An arginine on a β-strand, with a tyrosine and a methionine on the strand nearby, marked the binding site on a DUF4251 domain-containing protein from Mucilaginibacter. Against this site lay two helices of a 64-residue minibinder. All structures and binding effects described here were computed, and none was measured.

Target sequence: MKHLLLTALLFCFASTGFAQTNLISYDDLSYLLHNNINKADTFFTAKGHTLVKKDEKKNLRNYSLKIPGGTYVNTNVRVDGRRMYVEMETNELAQYNMIYNSISQYLDKESATPDVQTFTVKDLGVIYVMVNDAVPYNPIRREYTIRIVANKGITAYN

Starting binder: NMTKKEKEAKKEELYEELKELKKELTEVEARMKKNPDNDKIDKLEAKFLKKEIKEVKEELDELD

The two are predicted to dock like this:
């Protein structure tokens, strides 16, 4: 009995403990999208991402995280027309899975194409997911693009 | 039952939204021309923006 309980506890801890603290969860993105772009700098830097470009004319900010081992997460945040656009490009599988597993139920089959999956999230917006193919017998690291177009009116103005 | 003043305020809001949507569509279409080998998401976004533009125009027509 104690061994089964300890094993179950270790399994639960291991499942929650494999998420990297530097990665951006779906809940993190949802928080950002419901706030204003001014919170983006604090949010991404607290996660260890570096601001690499700020274009005030376009109201655009680019953040980058380089992960030991050669993976990366690049995030573009832009506000235009009272909506936020977030585009994440990454070759870190854990980053992709963290977001995809949270949105998979919202697949919009009417808008999807063979190359791009579209997800419609009622209280957030439209999410586009594209996965660059990997060659199965030649382990080329896959690249993932996740673009979020927020619903109008959910992003706070500054 | 909107007043004339309320209709005019709503129309101004919709014209500004239409202006921003057309700007966004122009930027997406420019990205597609600049990056023709990597435009798959942009094609879907452009289609979505065109739909939003159509909906704003229909809303404007209803206020006349």
């Amino acid at each position: 009995m104690k061994h089964l309980l300890l094993t179950a506890l270790l399994f639960c801890f291991a499942s929650t403990g494999f998420a990297q603290t530097n990665l951006i969860s779906y809940d993190d993105l949802s928080y950002l999208l419901h706030n204003n772009i001014n919170k983006a700098d604090t949010f991404f830097t607290a996660k260890g991402h570096t601001l690499v470009k700020k274009d005030e004319k376009k109201n655009l900010r680019n953040y980058s995280l380089k992960i030991p081992g050669g993976t990366y997460v690049n995030t573009n945040v832009r506000v235009d027309g009272r909506r936020m656009y977030v585009e994440m490009e990454t070759n870190e599988l854990a980053q992709y899975n963290m977001i995809y597993n949270s949105i998979s139920q919202y697949l919009d089959k009417e808008s999807a194409t063979p190359d791009v999956q579209t997800f419609t999230v009622k209280d957030l917006g439209v999410i586009y997911v594209m996965v660059n193919d990997a060659v199965p017998y030649n382990p080329i690291r896959r690249e993932y693009t996740i673009r979020i177009v927020a619903n109008k009116g959910i992003t706070a103005y500054n | 039952n909107m007043t004339k003043k309320e209709k005019e305020a709503k129309k101004e809001e919709l014209y500004e939204e239409l202006k921003e949507l057309k700007k966004e569509l122009t930027e997406v279409e420019a990205r597609m021309k600049k990056n023709p080998d990597n435009d798959k998401i942009d094609k879907l976004e452009a289609k979505f923006l065109k739909k939003e533009i159509k909906e704003v125009k229909e809303e404007l027509d209803e206020l006349d």

The binder's first helix faced the target's Asp80, Tyr85 and Lys152, while its second crossed the target's Val116, Tyr128, Met130 and Arg147. Each candidate was made from the best design so far, the incumbent, and compared with it.

The first candidate carried Ile41→Tyr and Leu44→Val, which our model estimated to diminish binding greatly. The binder's Ile41 had rested against target Val116, Tyr128, Met130, Thr145 and Arg147, with Leu44 beside it on target Thr113, Val116 and Tyr128. The candidate could not be placed reliably. Tyrosine may have crowded the patch, or valine may have fallen short of it.

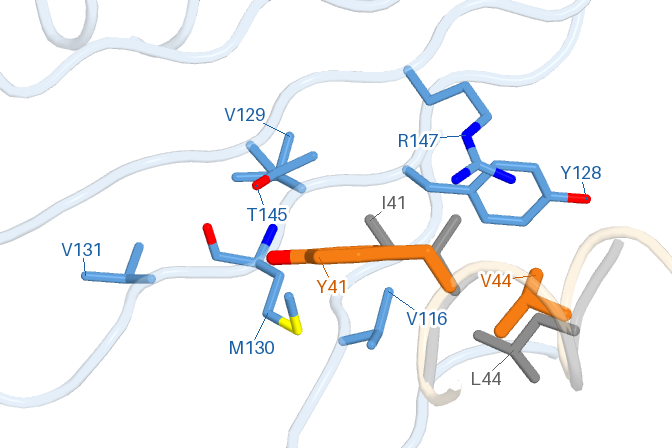
Ile41→Tyr and Leu44→Val near target Val116, Tyr128 and Met130, overlaid on the earlier pose, with old side chains gray, new ones orange and target residues blue. Here and below, any dashes link polar atoms that lie close in one sampled model; a bond that most other predictions lack is treated as absent in the text.

With Glu17→Arg, the predicted interaction lost much of its strength against the incumbent. Glu17, on the binder's first helix, had formed a salt bridge with target Lys152. No dependable pose emerged for the arginine, plausibly because the charge reversal turned attraction into repulsion.

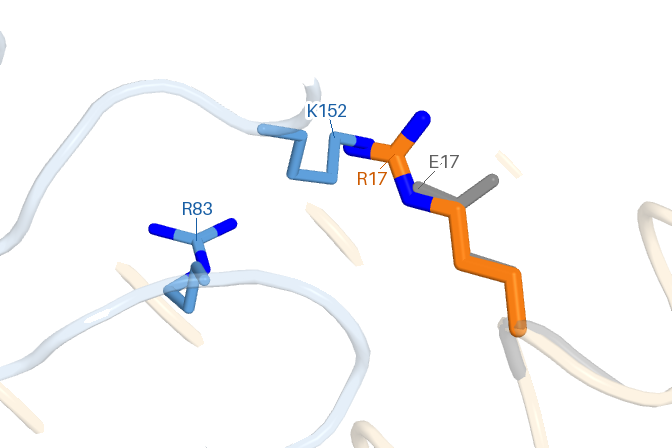
Glu17→Arg near target Arg83 and Lys152, overlaid on the earlier pose.

Ile41→Tyr together with Phe48→Asp probably impaired binding severely. The swaps enlarged the side chain facing target Met130 and replaced the ring that had lain on target Val126 with a small acid. The binding geometry became uncertain, and either swap could have been responsible.

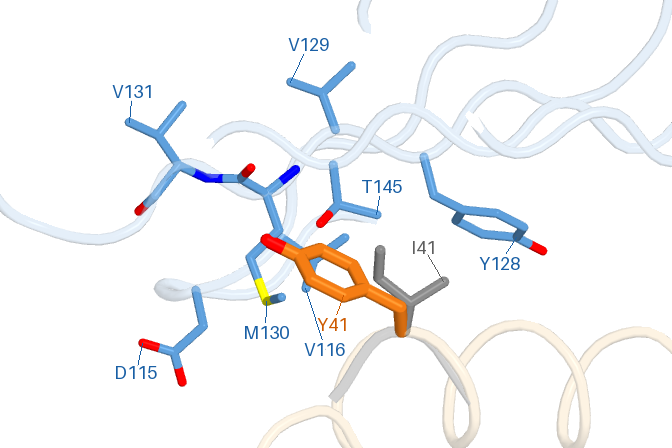
Ile41→Tyr near target Val116, Tyr128 and Met130, overlaid on the earlier pose.

Ile41→Trp, made alone, was estimated to weaken binding sharply. Isoleucine's close packing among target Val116, Tyr128 and Met130 gave way to a complex the model could not settle. The broad, rigid indole presumably did not fit a space suited to a compact, branched side chain.

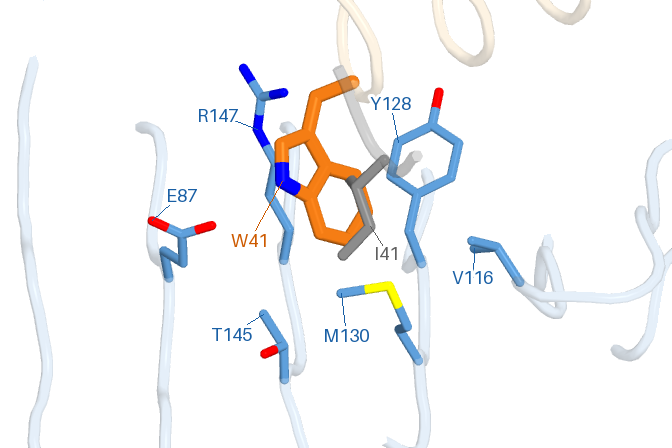
Ile41→Trp among target Val116, Tyr128, Met130 and Arg147.

The Glu45→Lys candidate was predicted to interact far more weakly than the incumbent. Glu45, a turn along the second helix from Ile41, had paired with target Arg147. The lysine version had no trustworthy pose, and a positive charge facing that arginine was the likely reason.

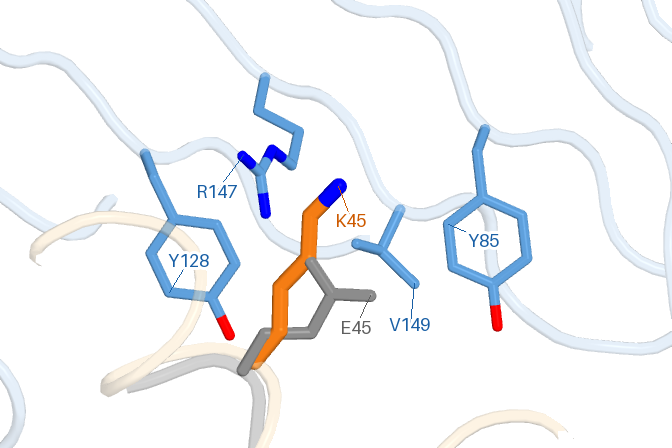
Glu45→Lys near target Tyr128 and Arg147, overlaid on the earlier pose.

Arg31→Lys with Ile41→Val probably cost a great deal of binding. The binder's Arg31 had sat near the like charges of target Arg78 and Arg147, and lysine kept that positive charge. Valine removed a carbon from the side chain on the hydrophobic patch. The pose was again unresolved, perhaps because the patch was underfilled, although the swaps were not tested separately.

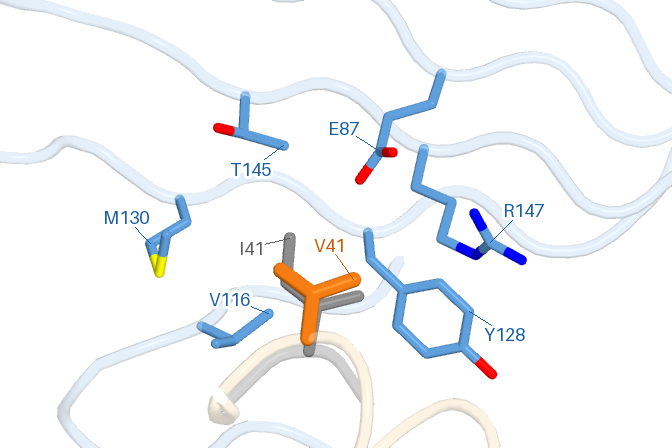
Ile41→Val among target Val116, Tyr128, Met130 and Thr145.

Our model estimated that Leu44→Ile and Glu52→Lys diminished binding substantially. Ile44 touched the same target residues as leucine had, but Lys52 gave up the salt bridge to target Arg83 and found no lasting partner. The binder shifted, bringing its Lys51 into a salt bridge with target Glu110. The broken pairing with Arg83 was the more evident suspect, though isoleucine's different branching may have contributed.

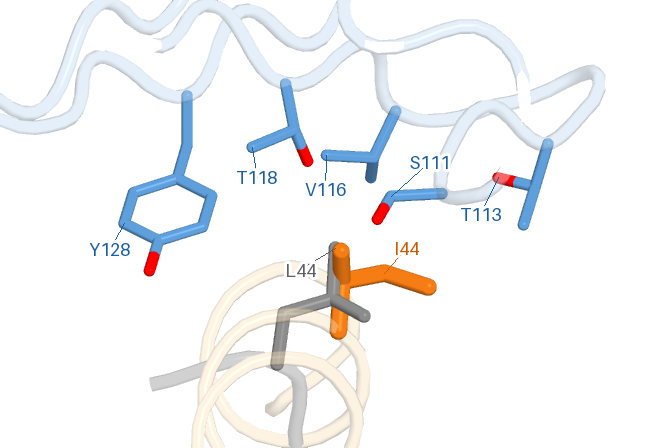
Leu44→Ile beside target Thr113, Val116 and Tyr128.

With Glu20→Phe and Glu24→His, the modelled interaction gained strength over the incumbent. On the first helix, Glu20 had only grazed target Asp80 and Gly81, whereas Phe20 lay against target Lys58, Asn59 and Asp80. Glu24 had hydrogen-bonded to target Tyr85 but held its charge close to Asp80. In an altered pose, His24 hydrogen-bonded to Asp80 instead and nestled against target Arg78 and Tyr85. Added packing and relief of acid–acid repulsion could both have helped, and the pair entered the incumbent.

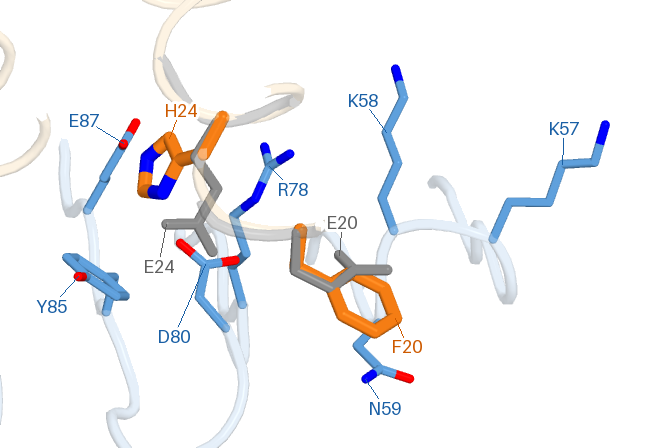
Glu24→His and Glu20→Phe near target Lys58, Arg78, Asp80 and Tyr85, with the old binder overlaid on the new pose.

His24→Asn with Ile41→Tyr probably impaired binding heavily. Asparagine removed the ring that had met target Arg78, Asp80 and Tyr85, and the model found no convincing placement. Since every candidate with Tyr41 had fared this way, the result said little about asparagine itself.

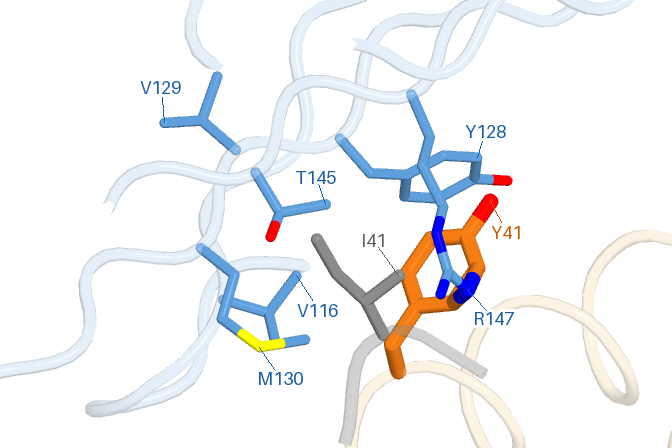
Ile41→Tyr among target Val116, Tyr128, Met130 and Arg147.

Glu17→Asp and Lys47→Arg were estimated to boost binding. In the incumbent, Glu17 had been paired with target Arg82, and the shorter Asp17 formed salt bridges with both Arg82 and Lys152. As the binder moved, its Glu13 gained a backbone hydrogen bond with Arg82, and Phe20 left target Lys58 and Asn59 for Gly81 and Arg82. Position 47 made no persistent target contact before or after, so aspartate seemed the likelier cause. Both swaps were carried forward.

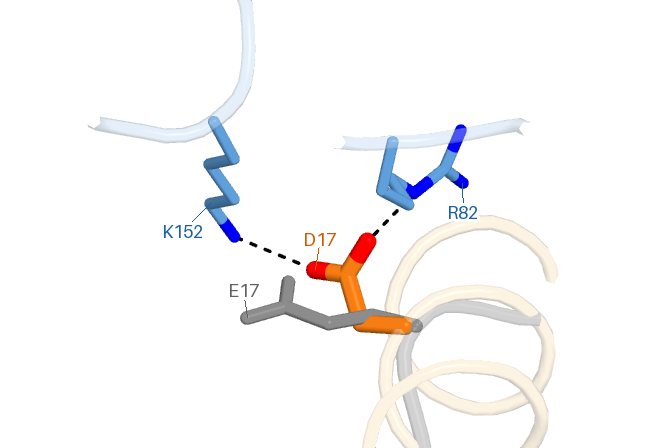
Glu17→Asp beside target Arg82 and Lys152, with the old binder overlaid on the new pose.

The Thr26→Lys candidate was predicted to interact more strongly than the incumbent, and replaced it. Neither side chain at this first-helix position held on to the target, so the contacts did not explain the gain. Lysine favors a helix more than β-branched threonine does, which offered one possible reason.

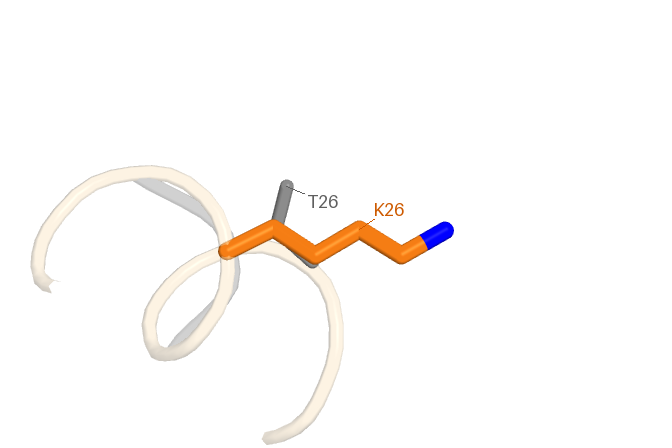
Thr26→Lys on the binder, with no target residue close enough to be drawn.

Asp17→Trp with Leu21→Tyr probably weakened binding a great deal. Trp17 leaned on target Arg83 and Lys152 but could not reproduce aspartate's salt bridges to Arg82 and Lys152. Tyr21, like the leucine before it, merely brushed the target. The binder's Glu13 and Phe20 also lost their hold on Arg82. Aromatic bulk appeared to be a poor substitute for charge pairing at this basic loop.

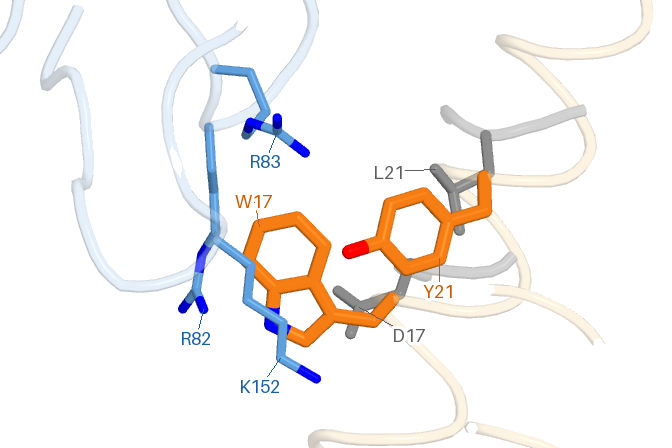
Asp17→Trp and Leu21→Tyr near target Arg82, Arg83 and Lys152.

Our model estimated that Asp17→Glu and Glu45→Asp diminished binding markedly, although both conserved charge. Glu17 kept the salt bridge to target Arg82 but lost Lys152, and the binder shifted until Phe20 again touched target Lys58. Asp45 still paired with target Arg147 but lacked glutamate's packing against target Tyr128 and Val149. Side-chain length may therefore have mattered at either position, or at both.

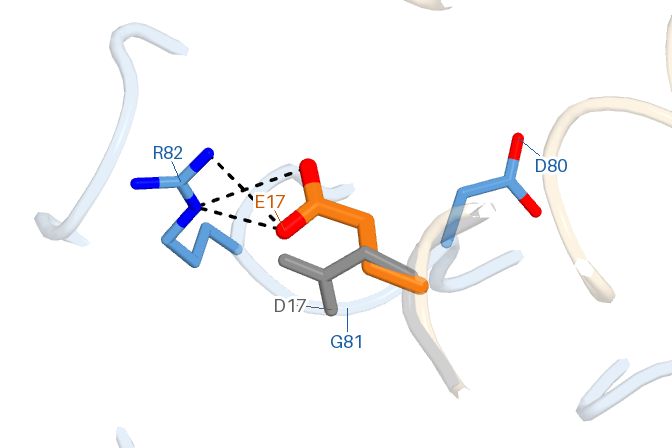
Asp17→Glu near target Asp80, Gly81 and Arg82, with the old binder overlaid on the new pose.

With Lys40→Glu and Leu44→Phe, the computed interaction fell far below the incumbent's. Lys40 had formed a salt bridge with target Asp115 and lain against target Met130, whereas Glu40 set one acid beside another. Phe44 kept leucine's neighbors, but the pose changed and the binder's Asp17 parted from target Lys152. New salt bridges from binder Glu27 and Arg31 evidently did not compensate. Repulsion at position 40 was a plausible cause, though the larger ring at 44 could not be excluded.

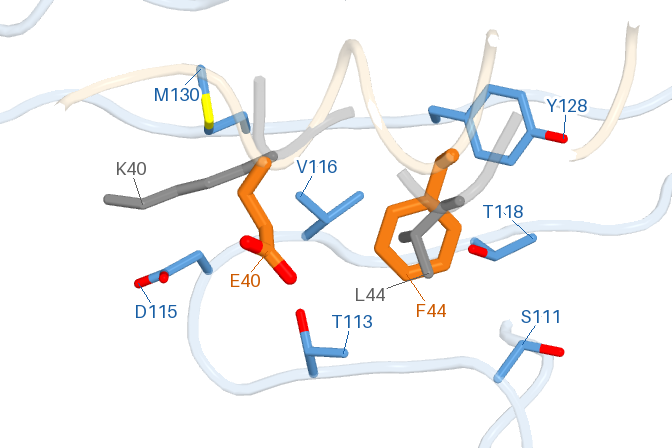
Leu44→Phe and Lys40→Glu near target Thr113, Asp115, Val116 and Tyr128.

Phe48→Asp probably made no appreciable difference to binding, and the incumbent stayed. Packing on target Val126 was exchanged for a hydrogen bond to target Tyr128. The binder's Arg47 also reached target Ser111, while Glu45 slipped off target Val149. These changes seemed to balance. The result also pointed to Tyr41 as the problem when it was paired with this swap earlier, albeit in a different background.

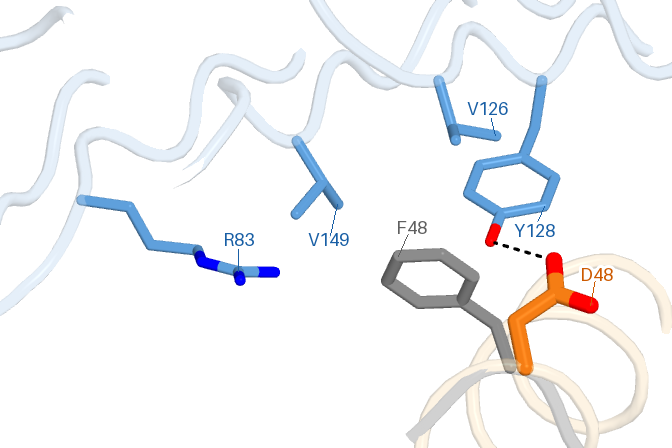
Phe48→Asp near target Val126 and Tyr128.

Glu13→Asp and Arg31→Lys were estimated to leave binding about unchanged, and were not kept. Asp13 retained the backbone hydrogen bond with target Arg82 and added salt bridges to Arg82 and Lys152, but the binder's Asp17 switched from Arg82 to Arg83. The acids may simply have redistributed their partners. Lys31 remained near the like charge of target Arg147, and its apparent tolerance cast further suspicion on the earlier Ile41→Val.

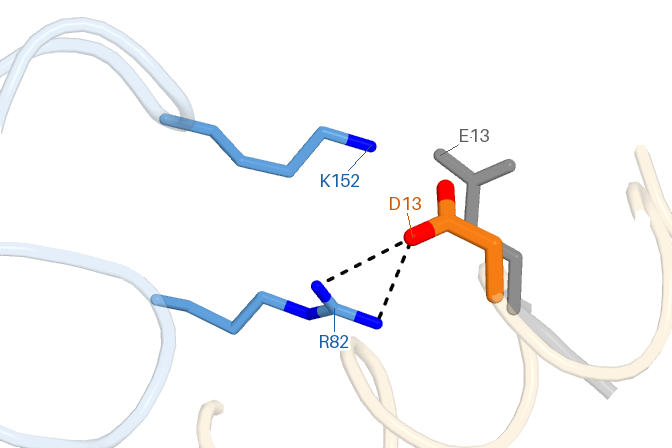
Glu13→Asp beside target Arg82 and Lys152.

The His24→Asp candidate lost much of its predicted strength against the incumbent. By then, His24 was hydrogen-bonded to target Arg78 and rested on target Tyr85. Asp24 formed a hydrogen bond to Tyr85 and a salt bridge to target Arg83, but it put a negative charge back beside target Asp80. The binder's Glu13, Asp17 and Phe20 all lost contacts with that loop, suggesting that the repulsion unsettled the neighboring turns of helix.

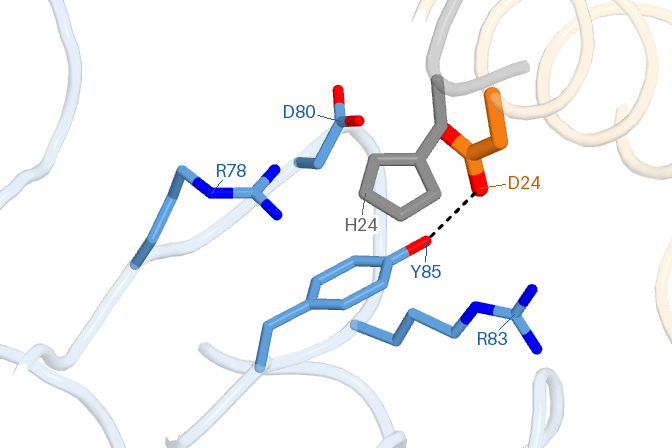
His24→Asp among target Arg78, Asp80, Arg83 and Tyr85.

The best design overall was thus the incumbent carrying Glu17→Asp, Glu20→Phe, Glu24→His, Thr26→Lys and Lys47→Arg. It had a confidently modelled interface and was predicted to bind far better than the starting binder.

Final binder: NMTKKEKEAKKEELYEDLKFLKKHLKEVEARMKKNPDNDKIDKLEARFLKKEIKEVKEELDELD

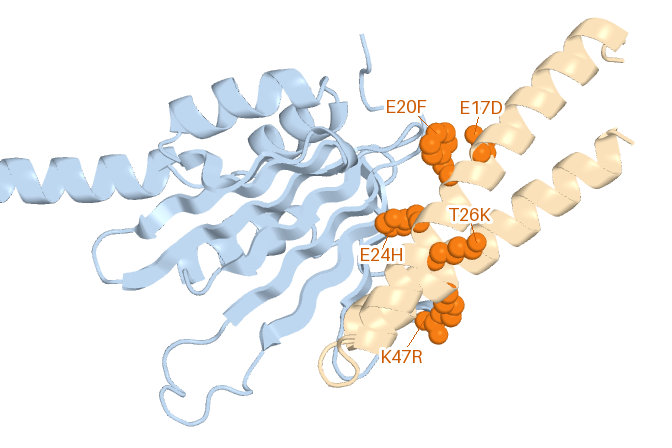
The whole final complex, with the target pale blue, the binder pale orange and the side chains that differ from the start as orange spheres.

On the binder's second helix, the predictions favored a compact hydrophobic center surrounded by complementary charges. Isoleucine suited position 41, against target Val116, Tyr128 and Met130, and leucine suited 44, although its replacements were only tried alongside other swaps. Around them, the preferred arrangement had Lys40 facing target Asp115, Asp42 and Glu45 facing target Arg147, and Glu52 facing target Arg83. Position 48 accepted either phenylalanine or aspartate.

On the first helix, the predictions favored a short acid at 17 between target Arg82 and Lys152, phenylalanine at 20 against the target's Asp80–Arg82 loop, and histidine at 24 by target Arg78 and Tyr85. Lysine at 26 was favored without any steady contact. The choices to avoid, by the same predictions, were a bulky aromatic at 41, a positive charge at 17 or 45, and an acid at 24. With less certainty, they also argued against valine at 41, tryptophan at 17 and charge reversal at 40 or 52.